Substitutions in a nanobody against a fungal peptidyl-prolyl cis-trans isomerase

Target, a fungal peptidyl-prolyl cis-trans isomerase: MDLPENWVIRHSRTYNKDYYFNTVTKESRWDAPIPPNDVERVRASHLLVKSKDSRRPSSWREEHITRTKEEALEILKEYQHKIESGQETLSALATHFSDCSSAKRGGDLGYFERGQMQKPFEDATFALQVGELSKPVWTDSGVHLILRTA

Starting nanobody, numbered sequentially along the chain: QVQLVESGGGLVQAGGSLRLSCAASGLTTGNAIVAWFRRAPGKEREFVAAIETFGDSTYYADSVKGRFTISRDHAKNTVSLQMNSLRPEDTAVYYCAATQNVIDFDPGDEEDYSYWGQGTRVTVSA

Predicted complex (target, then binder):
Amino acid sequence: MDLPENWVIRHSRTYNKDYYFNTVTKESRWDAPIPPNDVERVRASHLLVKSKDSRRPSSWREEHITRTKEEALEILKEYQHKIESGQETLSALATHFSDCSSAKRGGDLGYFERGQMQKPFEDATFALQVGELSKPVWTDSGVHLILRTA
Amino acid sequence: QVQLVESGGGLVQAGGSLRLSCAASGLTTGNAIVAWFRRAPGKEREFVAAIETFGDSTYYADSVKGRFTISRDHAKNTVSLQMNSLRPEDTAVYYCAATQNVIDFDPGDEEDYSYWGQGTRVTVSA
């Protein structure tokens, strides 16, 4: 079986067994990875700004989020402008300002398939080209900027 | 489909150690959150620890910080909970749980987890 792109076989000295390793995502598996042509998947990073109307109006940044949806969108559009103008990266802004726990990794969500994320987020991400930044995307969690990275 | 199978439970004296393992099958290749929850007799199920399978970020309940360590074996894609300095109040059935919806998760909210194991019993004698 041919390995999908970016997957290699490595040897575990601890278990004296070969395993599969993705050189880009750093994922390891005992079983062979699914070839890319069998399952569509993407990798994306995001920045989430919550509002008082979010399904869970709290985050690692703020115990009680009080901003309105309109204020959340204005904040997110300011970040969008900074990214599009080259002043900041999504990763840097997400690390400091995202209301999602993925802020710990600059908003990087890793790979995902259809059926995993909230539907508006999924649809927006799968419509992006690699390297493309989304427009603001609303979910029950708040408003997101999404950068497709793979 | 997705199956989570816990192992490593048992009977141990207070002050002792146990290591739980969660073997996952059927998860997609994407990022996931894998967590341990526990339910003591007569009590509600409560969060213990969680780990993201991408990047290995960890989360702990205050009651177990410094005593329990959640970790991931990248080579065989399993999640373990090392439990040290065990106390009788750690007696519970321990459940492995997982979710792949990572855009707004609370590691301590059991409603965010889509998949659950059957549990493994840990008994800590005085």

All structures and binding effects described here were computed, not measured.

1. The first design changed binder Gly30 to Asp, Tyr59 to Phe and Ile103 to Leu. Gly30 had grazed target Tyr111, Tyr59 had rested against target Lys104, and Ile103 in CDR3 had sat among target His46, Leu109, Met117, Gln118, Phe121 and His144. The combination was predicted to boost binding and became the current lead. The nanobody shifted, and its Glu52 and Ser57 gained a salt bridge and a hydrogen bond, respectively, to target Lys104, while Leu103 lost both target histidines. No single substitution could be credited.

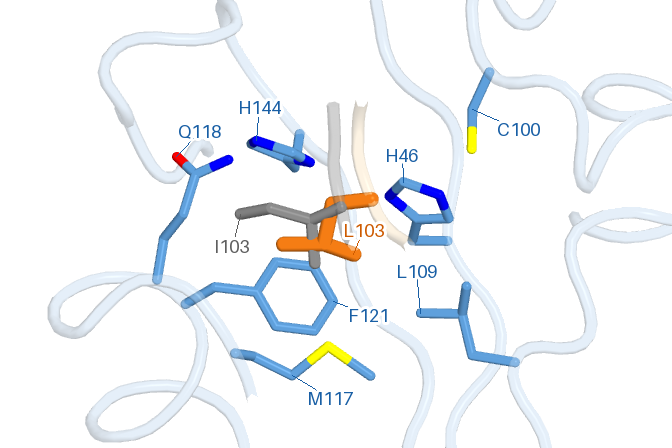
Ile103 to Leu (old side chain gray, new orange), with target residues including His46, Leu109 and Phe121 in blue. Throughout, dashed lines are the polar contacts of just the one model drawn; the description keeps to bonds found in a majority of the models.

2. Binder Thr28 was changed to Asp, Asn31 to Ile and Asp104 to Gln. Thr28 had brushed target Arg41, Asn31 had hydrogen-bonded to the target backbone at Leu109 and Tyr111, and Asp104 had formed salt bridges with target Lys50, Arg55 and Arg56. This design was computed to be strongly unfavorable, and no reliable pose emerged. Removing the charge facing that basic cluster was one plausible cause.

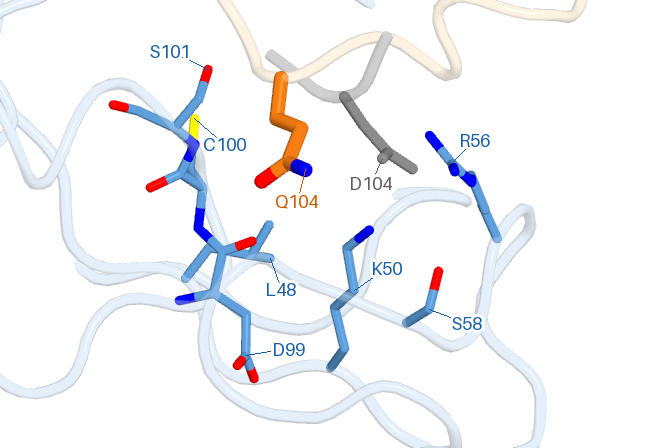
Asp104 to Gln, with target Lys50, Arg56 and Asp99.

3. In CDR2, Phe54 was changed to Leu. Its ring had lain against target Arg105, Asp108, Leu109 and Gly110. Predicted binding was essentially unchanged, and the current lead stayed. Leucine kept the backbone hydrogen bond to target Arg105 and packed against that residue and Leu109, suggesting that the ring was dispensable.

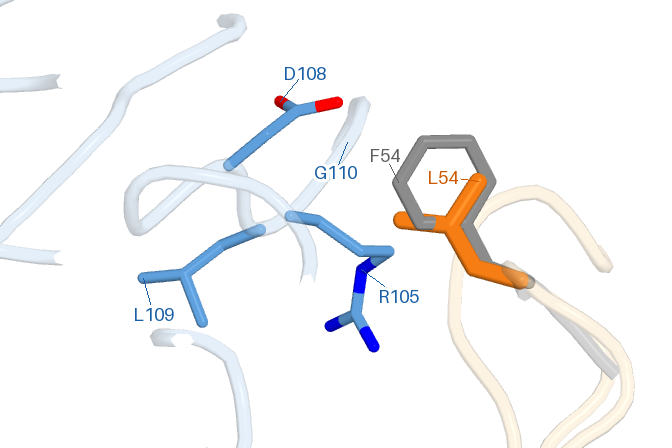
Phe54 to Leu near target Arg105 and Leu109, with the old binder overlaid on the new pose.

4. This design combined Gln100 to Tyr and Leu103 to His in CDR3. Gln100 had contacted target Gln116, and Leu103 target Leu109, Met117, Gln118 and Phe121. Together the substitutions were predicted to weaken binding. Tyr100 still met target Gln116, whereas His103 exchanged target Leu109 for His144. A polar imidazole may have suited this largely hydrophobic pocket poorly.

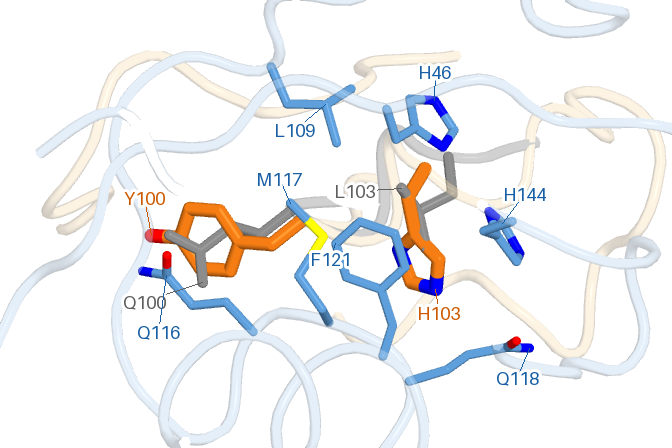
Leu103 to His and Gln100 to Tyr, with target Gln116, Met117, Phe121 and His144.

5. Binder Glu52 was changed to Arg, Asp104 to Glu and Asp112 to Tyr. Glu52 had paired with target Lys104 and Arg105, both aspartates with target Arg55 and Arg56, and Asp104 also with target Lys50. The set was predicted to diminish binding sharply. The nanobody could not be placed with confidence, possibly because two acidic groups were gone and an arginine now faced positive charges.

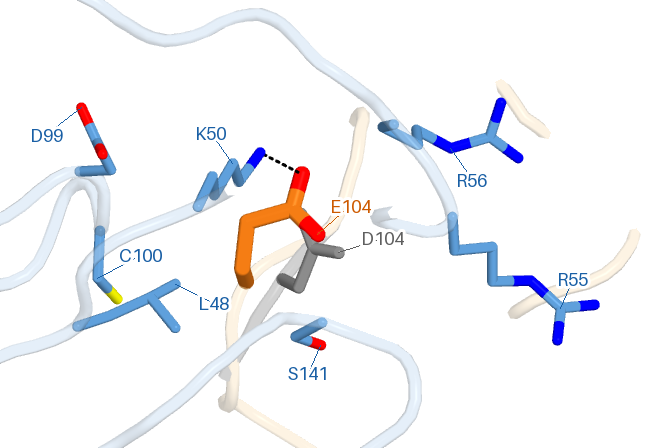
Asp104 to Glu, with target Lys50, Arg55, Arg56 and Ser141.

6. Asn31 to Leu in CDR1 was paired with Asp112 to Thr in CDR3. The asparagine had hydrogen-bonded to the target backbone, and the aspartate had bridged to target Arg55 and Arg56. The pair was computed to be highly unfavorable and gave no dependable pose. Loss of either set of polar interactions could have been responsible.

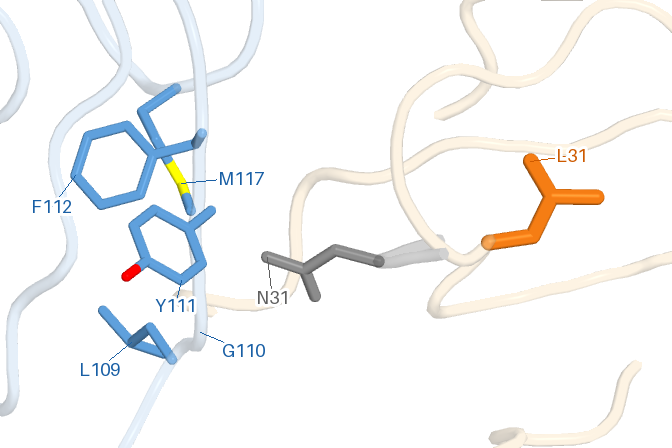
Asn31 to Leu, with target Leu109, Gly110 and Tyr111.

7. Binder Leu103, which had touched target Leu109, Met117, Gln118 and Phe121, was returned to Ile. This substitution was predicted to strengthen binding, and the design became the current lead. Isoleucine regained target His46, while binder Thr29 settled against target Arg41, Tyr111 and Glu113. Since the two side chains are isomers, the β-branched shape probably fitted the pocket better.

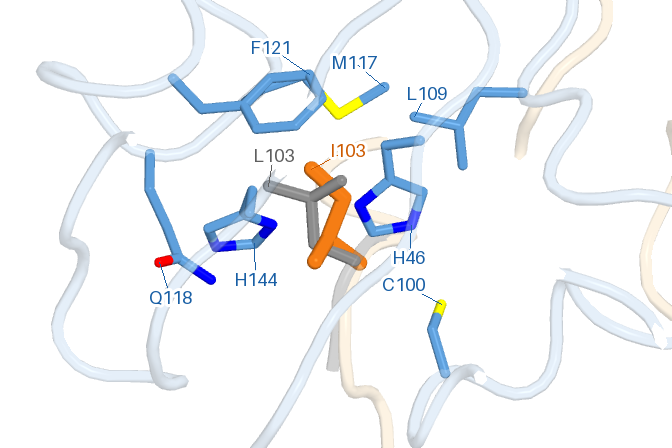
Leu103 to Ile among target His46, Leu109, Met117 and Phe121.

8. Binder Asn31 was changed to Tyr and Phe59 to Val. Asn31 had hydrogen-bonded to target Leu109, Tyr111 and Gln116, while Phe59 had only skimmed target Lys104. The computed effect was neutral, and neither was kept. In a shifted pose, Tyr31 lay along target Arg105 and Asp108 to Gly110, and binder Asp30 paired with target Arg41. These gains may have offset contacts lost by binder Asn31 and Thr29.

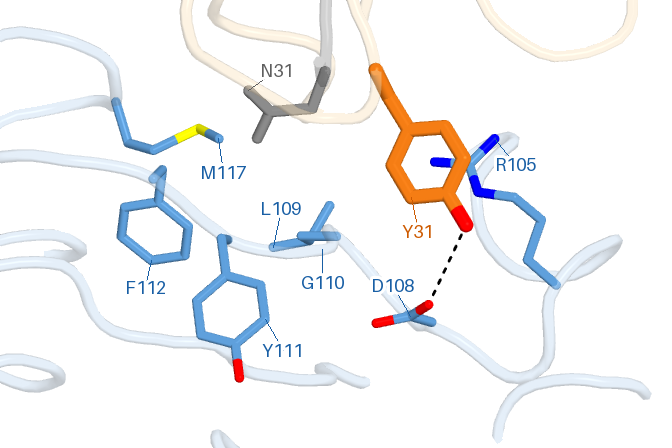
Asn31 to Tyr beside target Arg105, Asp108, Leu109 and Gly110.

9. This design changed binder Thr29 to Ala and Phe54 to Leu. Thr29 had touched target Arg41, Tyr111, Phe112, Glu113 and Gln116, and Phe54 had covered target Arg105 and Asp108 to Gly110. Predicted to boost binding, the pair was carried forward in the current lead. Ala29 retained only target Phe112, and Leu54 only target Arg105. Binder Asn31 lost its hydrogen bonds, but Thr28 gained one to target Gln116, and Asp30 formed a salt bridge with target Arg41. Because Leu54 alone had been neutral in an earlier background, the likelier explanation was that alanine let CDR1 reseat.

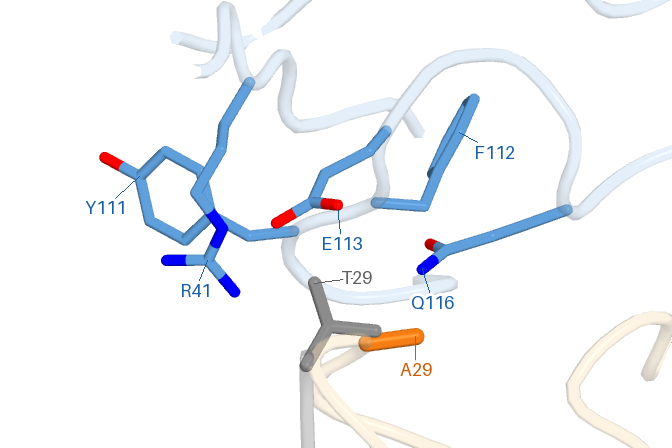
Thr29 to Ala, with target Arg41, Phe112 and Gln116.

10. Gly55 in CDR2, which had no persistent target contact, was changed to Asp. The substitution left predicted binding about level and was not retained. Asp55 formed salt bridges with target Lys104 and Arg105, but these may have added little because binder Glu52 already paired with both.

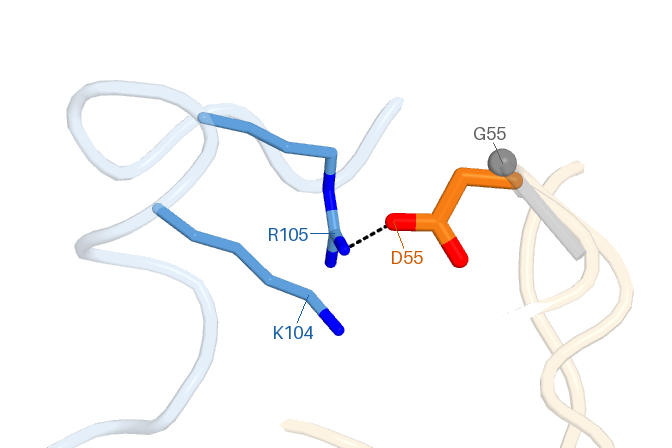
Gly55 to Asp beside target Lys104 and Arg105.

11. Binder Phe59 was changed to Tyr, Asn101 to Phe and Val102 to Pro. Phe59 had made no lasting contact, the other two had rested on target Met117, and Asn101 had shared a backbone hydrogen bond with target Gln116. The design was computed to be unfavorable. Tyr59 hydrogen-bonded to target Lys104, but the backbone bond disappeared and Pro102 made no stable contact, perhaps reflecting a distorted CDR3.

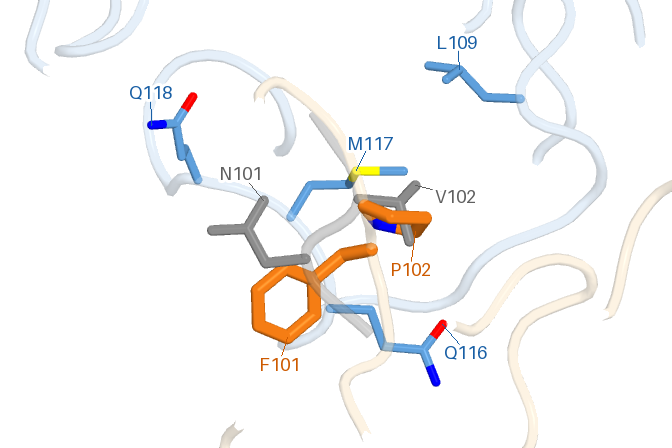
Asn101 to Phe and Val102 to Pro near target Gln116 and Met117.

12. Two CDR2 positions were varied, Leu54 to Tyr and Phe59 to Trp. Of the old residues, only Leu54 had steadily touched the target, at Arg105. No appreciable change in binding was predicted, and the current lead stayed. Tyr54 spread further and hydrogen-bonded to target Arg43 and Asp108, while Trp59 found no partner. The contacts did not explain the lack of gain.

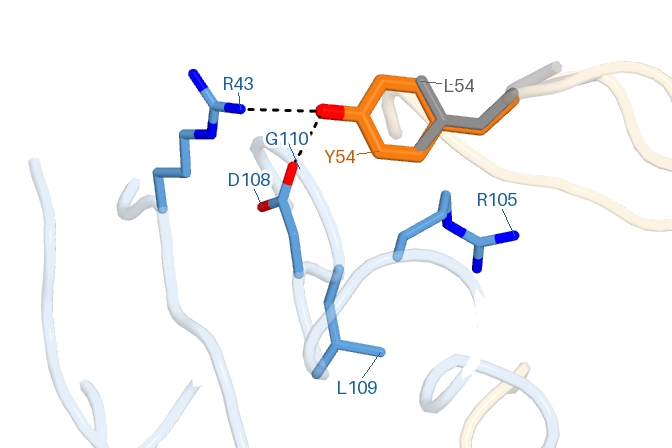
Leu54 to Tyr, with target Arg43, Arg105 and Asp108.

13. Binder Leu54 was changed to Ile and Asp104 to Trp. Leu54 had leaned on target Arg105, and Asp104 had engaged target Lys50, Arg55, Arg56 and Ser141. These substitutions were predicted to weaken binding greatly. Ile54 kept its contact, but the pose moved and Trp104 lay against target Arg55, Gln118 and Asp140. The likely cause was the exchange of a charged network for a bulky, neutral ring.

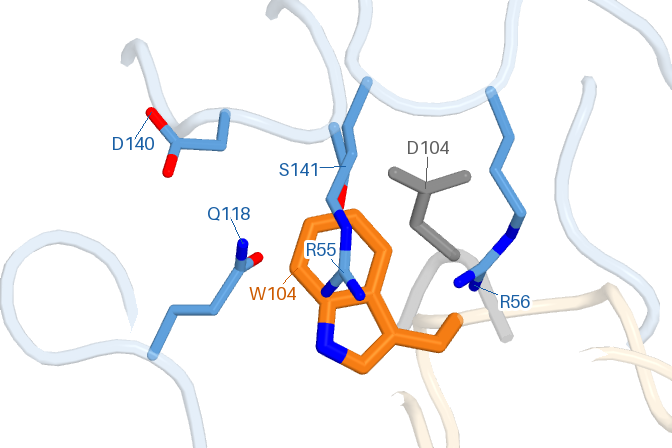
Asp104 to Trp near target Arg55, Gln118 and Asp140, with the old binder overlaid on the new pose.

14. In CDR3, Asn101 was changed to Ile and Asp106 to Asn. Asn101 had contacted target Met117 and the backbone of Gln116, and Asp106 had adjoined target Arg56. The pair was predicted to diminish binding. Asn106 kept its contact, whereas Ile101 lost the backbone hydrogen bond and, like binder Val102, left target Met117. That loosening may have been responsible, although the lost charge could also have mattered.

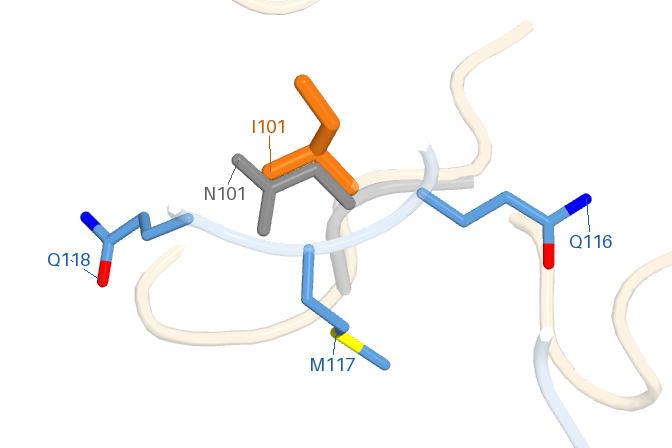
Asn101 to Ile, with target Gln116, Met117 and Gln118.

15. Binder Asp106, which had rested against target Arg56, was changed to Leu. This was computed to be roughly neutral and was not adopted. Leucine kept the contact, although binder Val102 parted from target Met117. Charge at position 106 therefore seemed unnecessary.

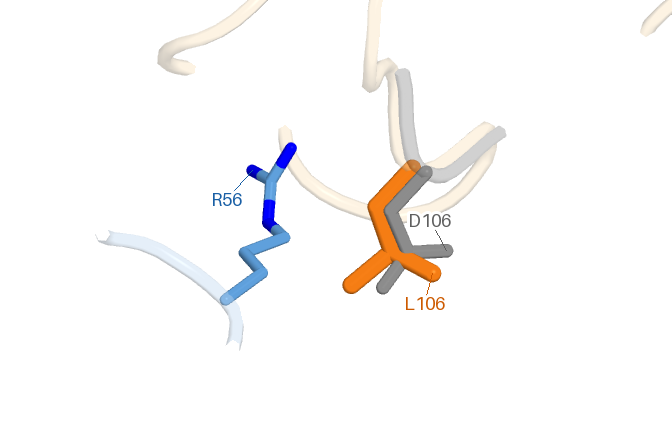
Asp106 to Leu beside target Arg56.

16. In CDR1, Thr28 was changed to Asn. It had hydrogen-bonded to target Glu113 and Gln116 and, through its backbone, to target Arg41. The substitution was predicted to weaken binding. The pose shifted, leaving Asn28 only brushing target Tyr111 and Gln116. Binder Asn31 regained its bonds to the target backbone, but Ala29 lost target Phe112 and Asp30 lost its salt bridge, suggesting that threonine had positioned the loop.

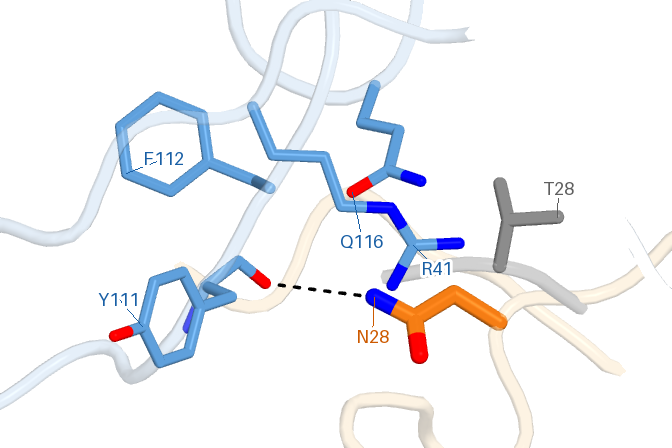
Thr28 to Asn near target Arg41, Tyr111 and Gln116, with the old binder overlaid on the new pose.

Design 9 ranked highest overall, with a confidently modelled interface and predicted binding far stronger than at the start. It carried Thr29 to Ala, Gly30 to Asp, Phe54 to Leu and Tyr59 to Phe.

Its sequence was: QVQLVESGGGLVQAGGSLRLSCAASGLTADNAIVAWFRRAPGKEREFVAAIETLGDSTFYADSVKGRFTISRDHAKNTVSLQMNSLRPEDTAVYYCAATQNVIDFDPGDEEDYSYWGQGTRVTVSA

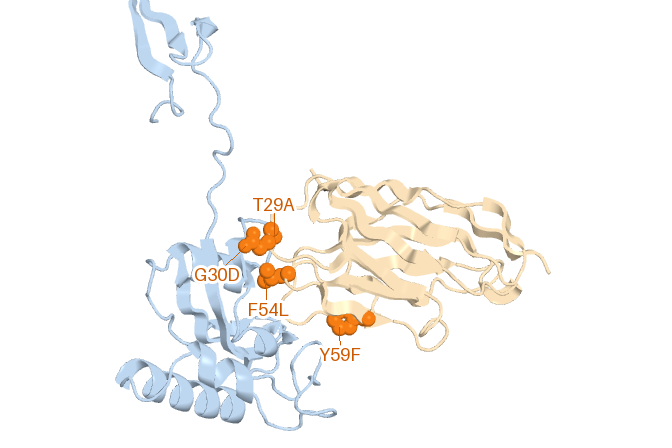
The final complex, with the target pale blue, the binder pale orange and side chains that differ from the start as orange spheres.

The predictions favored a binder with isoleucine at 103, rather than leucine or probably histidine, in the pocket formed by target His46, Leu109 and Phe121. They also favored acidic residues facing the target's basic patches: Asp104 against target Lys50, Arg55 and Arg56, Asp112 against the same arginines, and Glu52 against target Lys104 and Arg105. Every design that replaced any of these acids fared far worse, although none was replaced alone. In CDR1, the preferred arrangement was a hydrogen-bonding Thr28, a small Ala29 and Asp30 paired with target Arg41. Asparagine at binder position 28 was disfavored, as were both designs that replaced Asn101 and lost its backbone bond to target Gln116. Binder positions 54, 55, 59 and 106 tolerated other side chains, but extra contacts there did not in themselves improve predicted binding.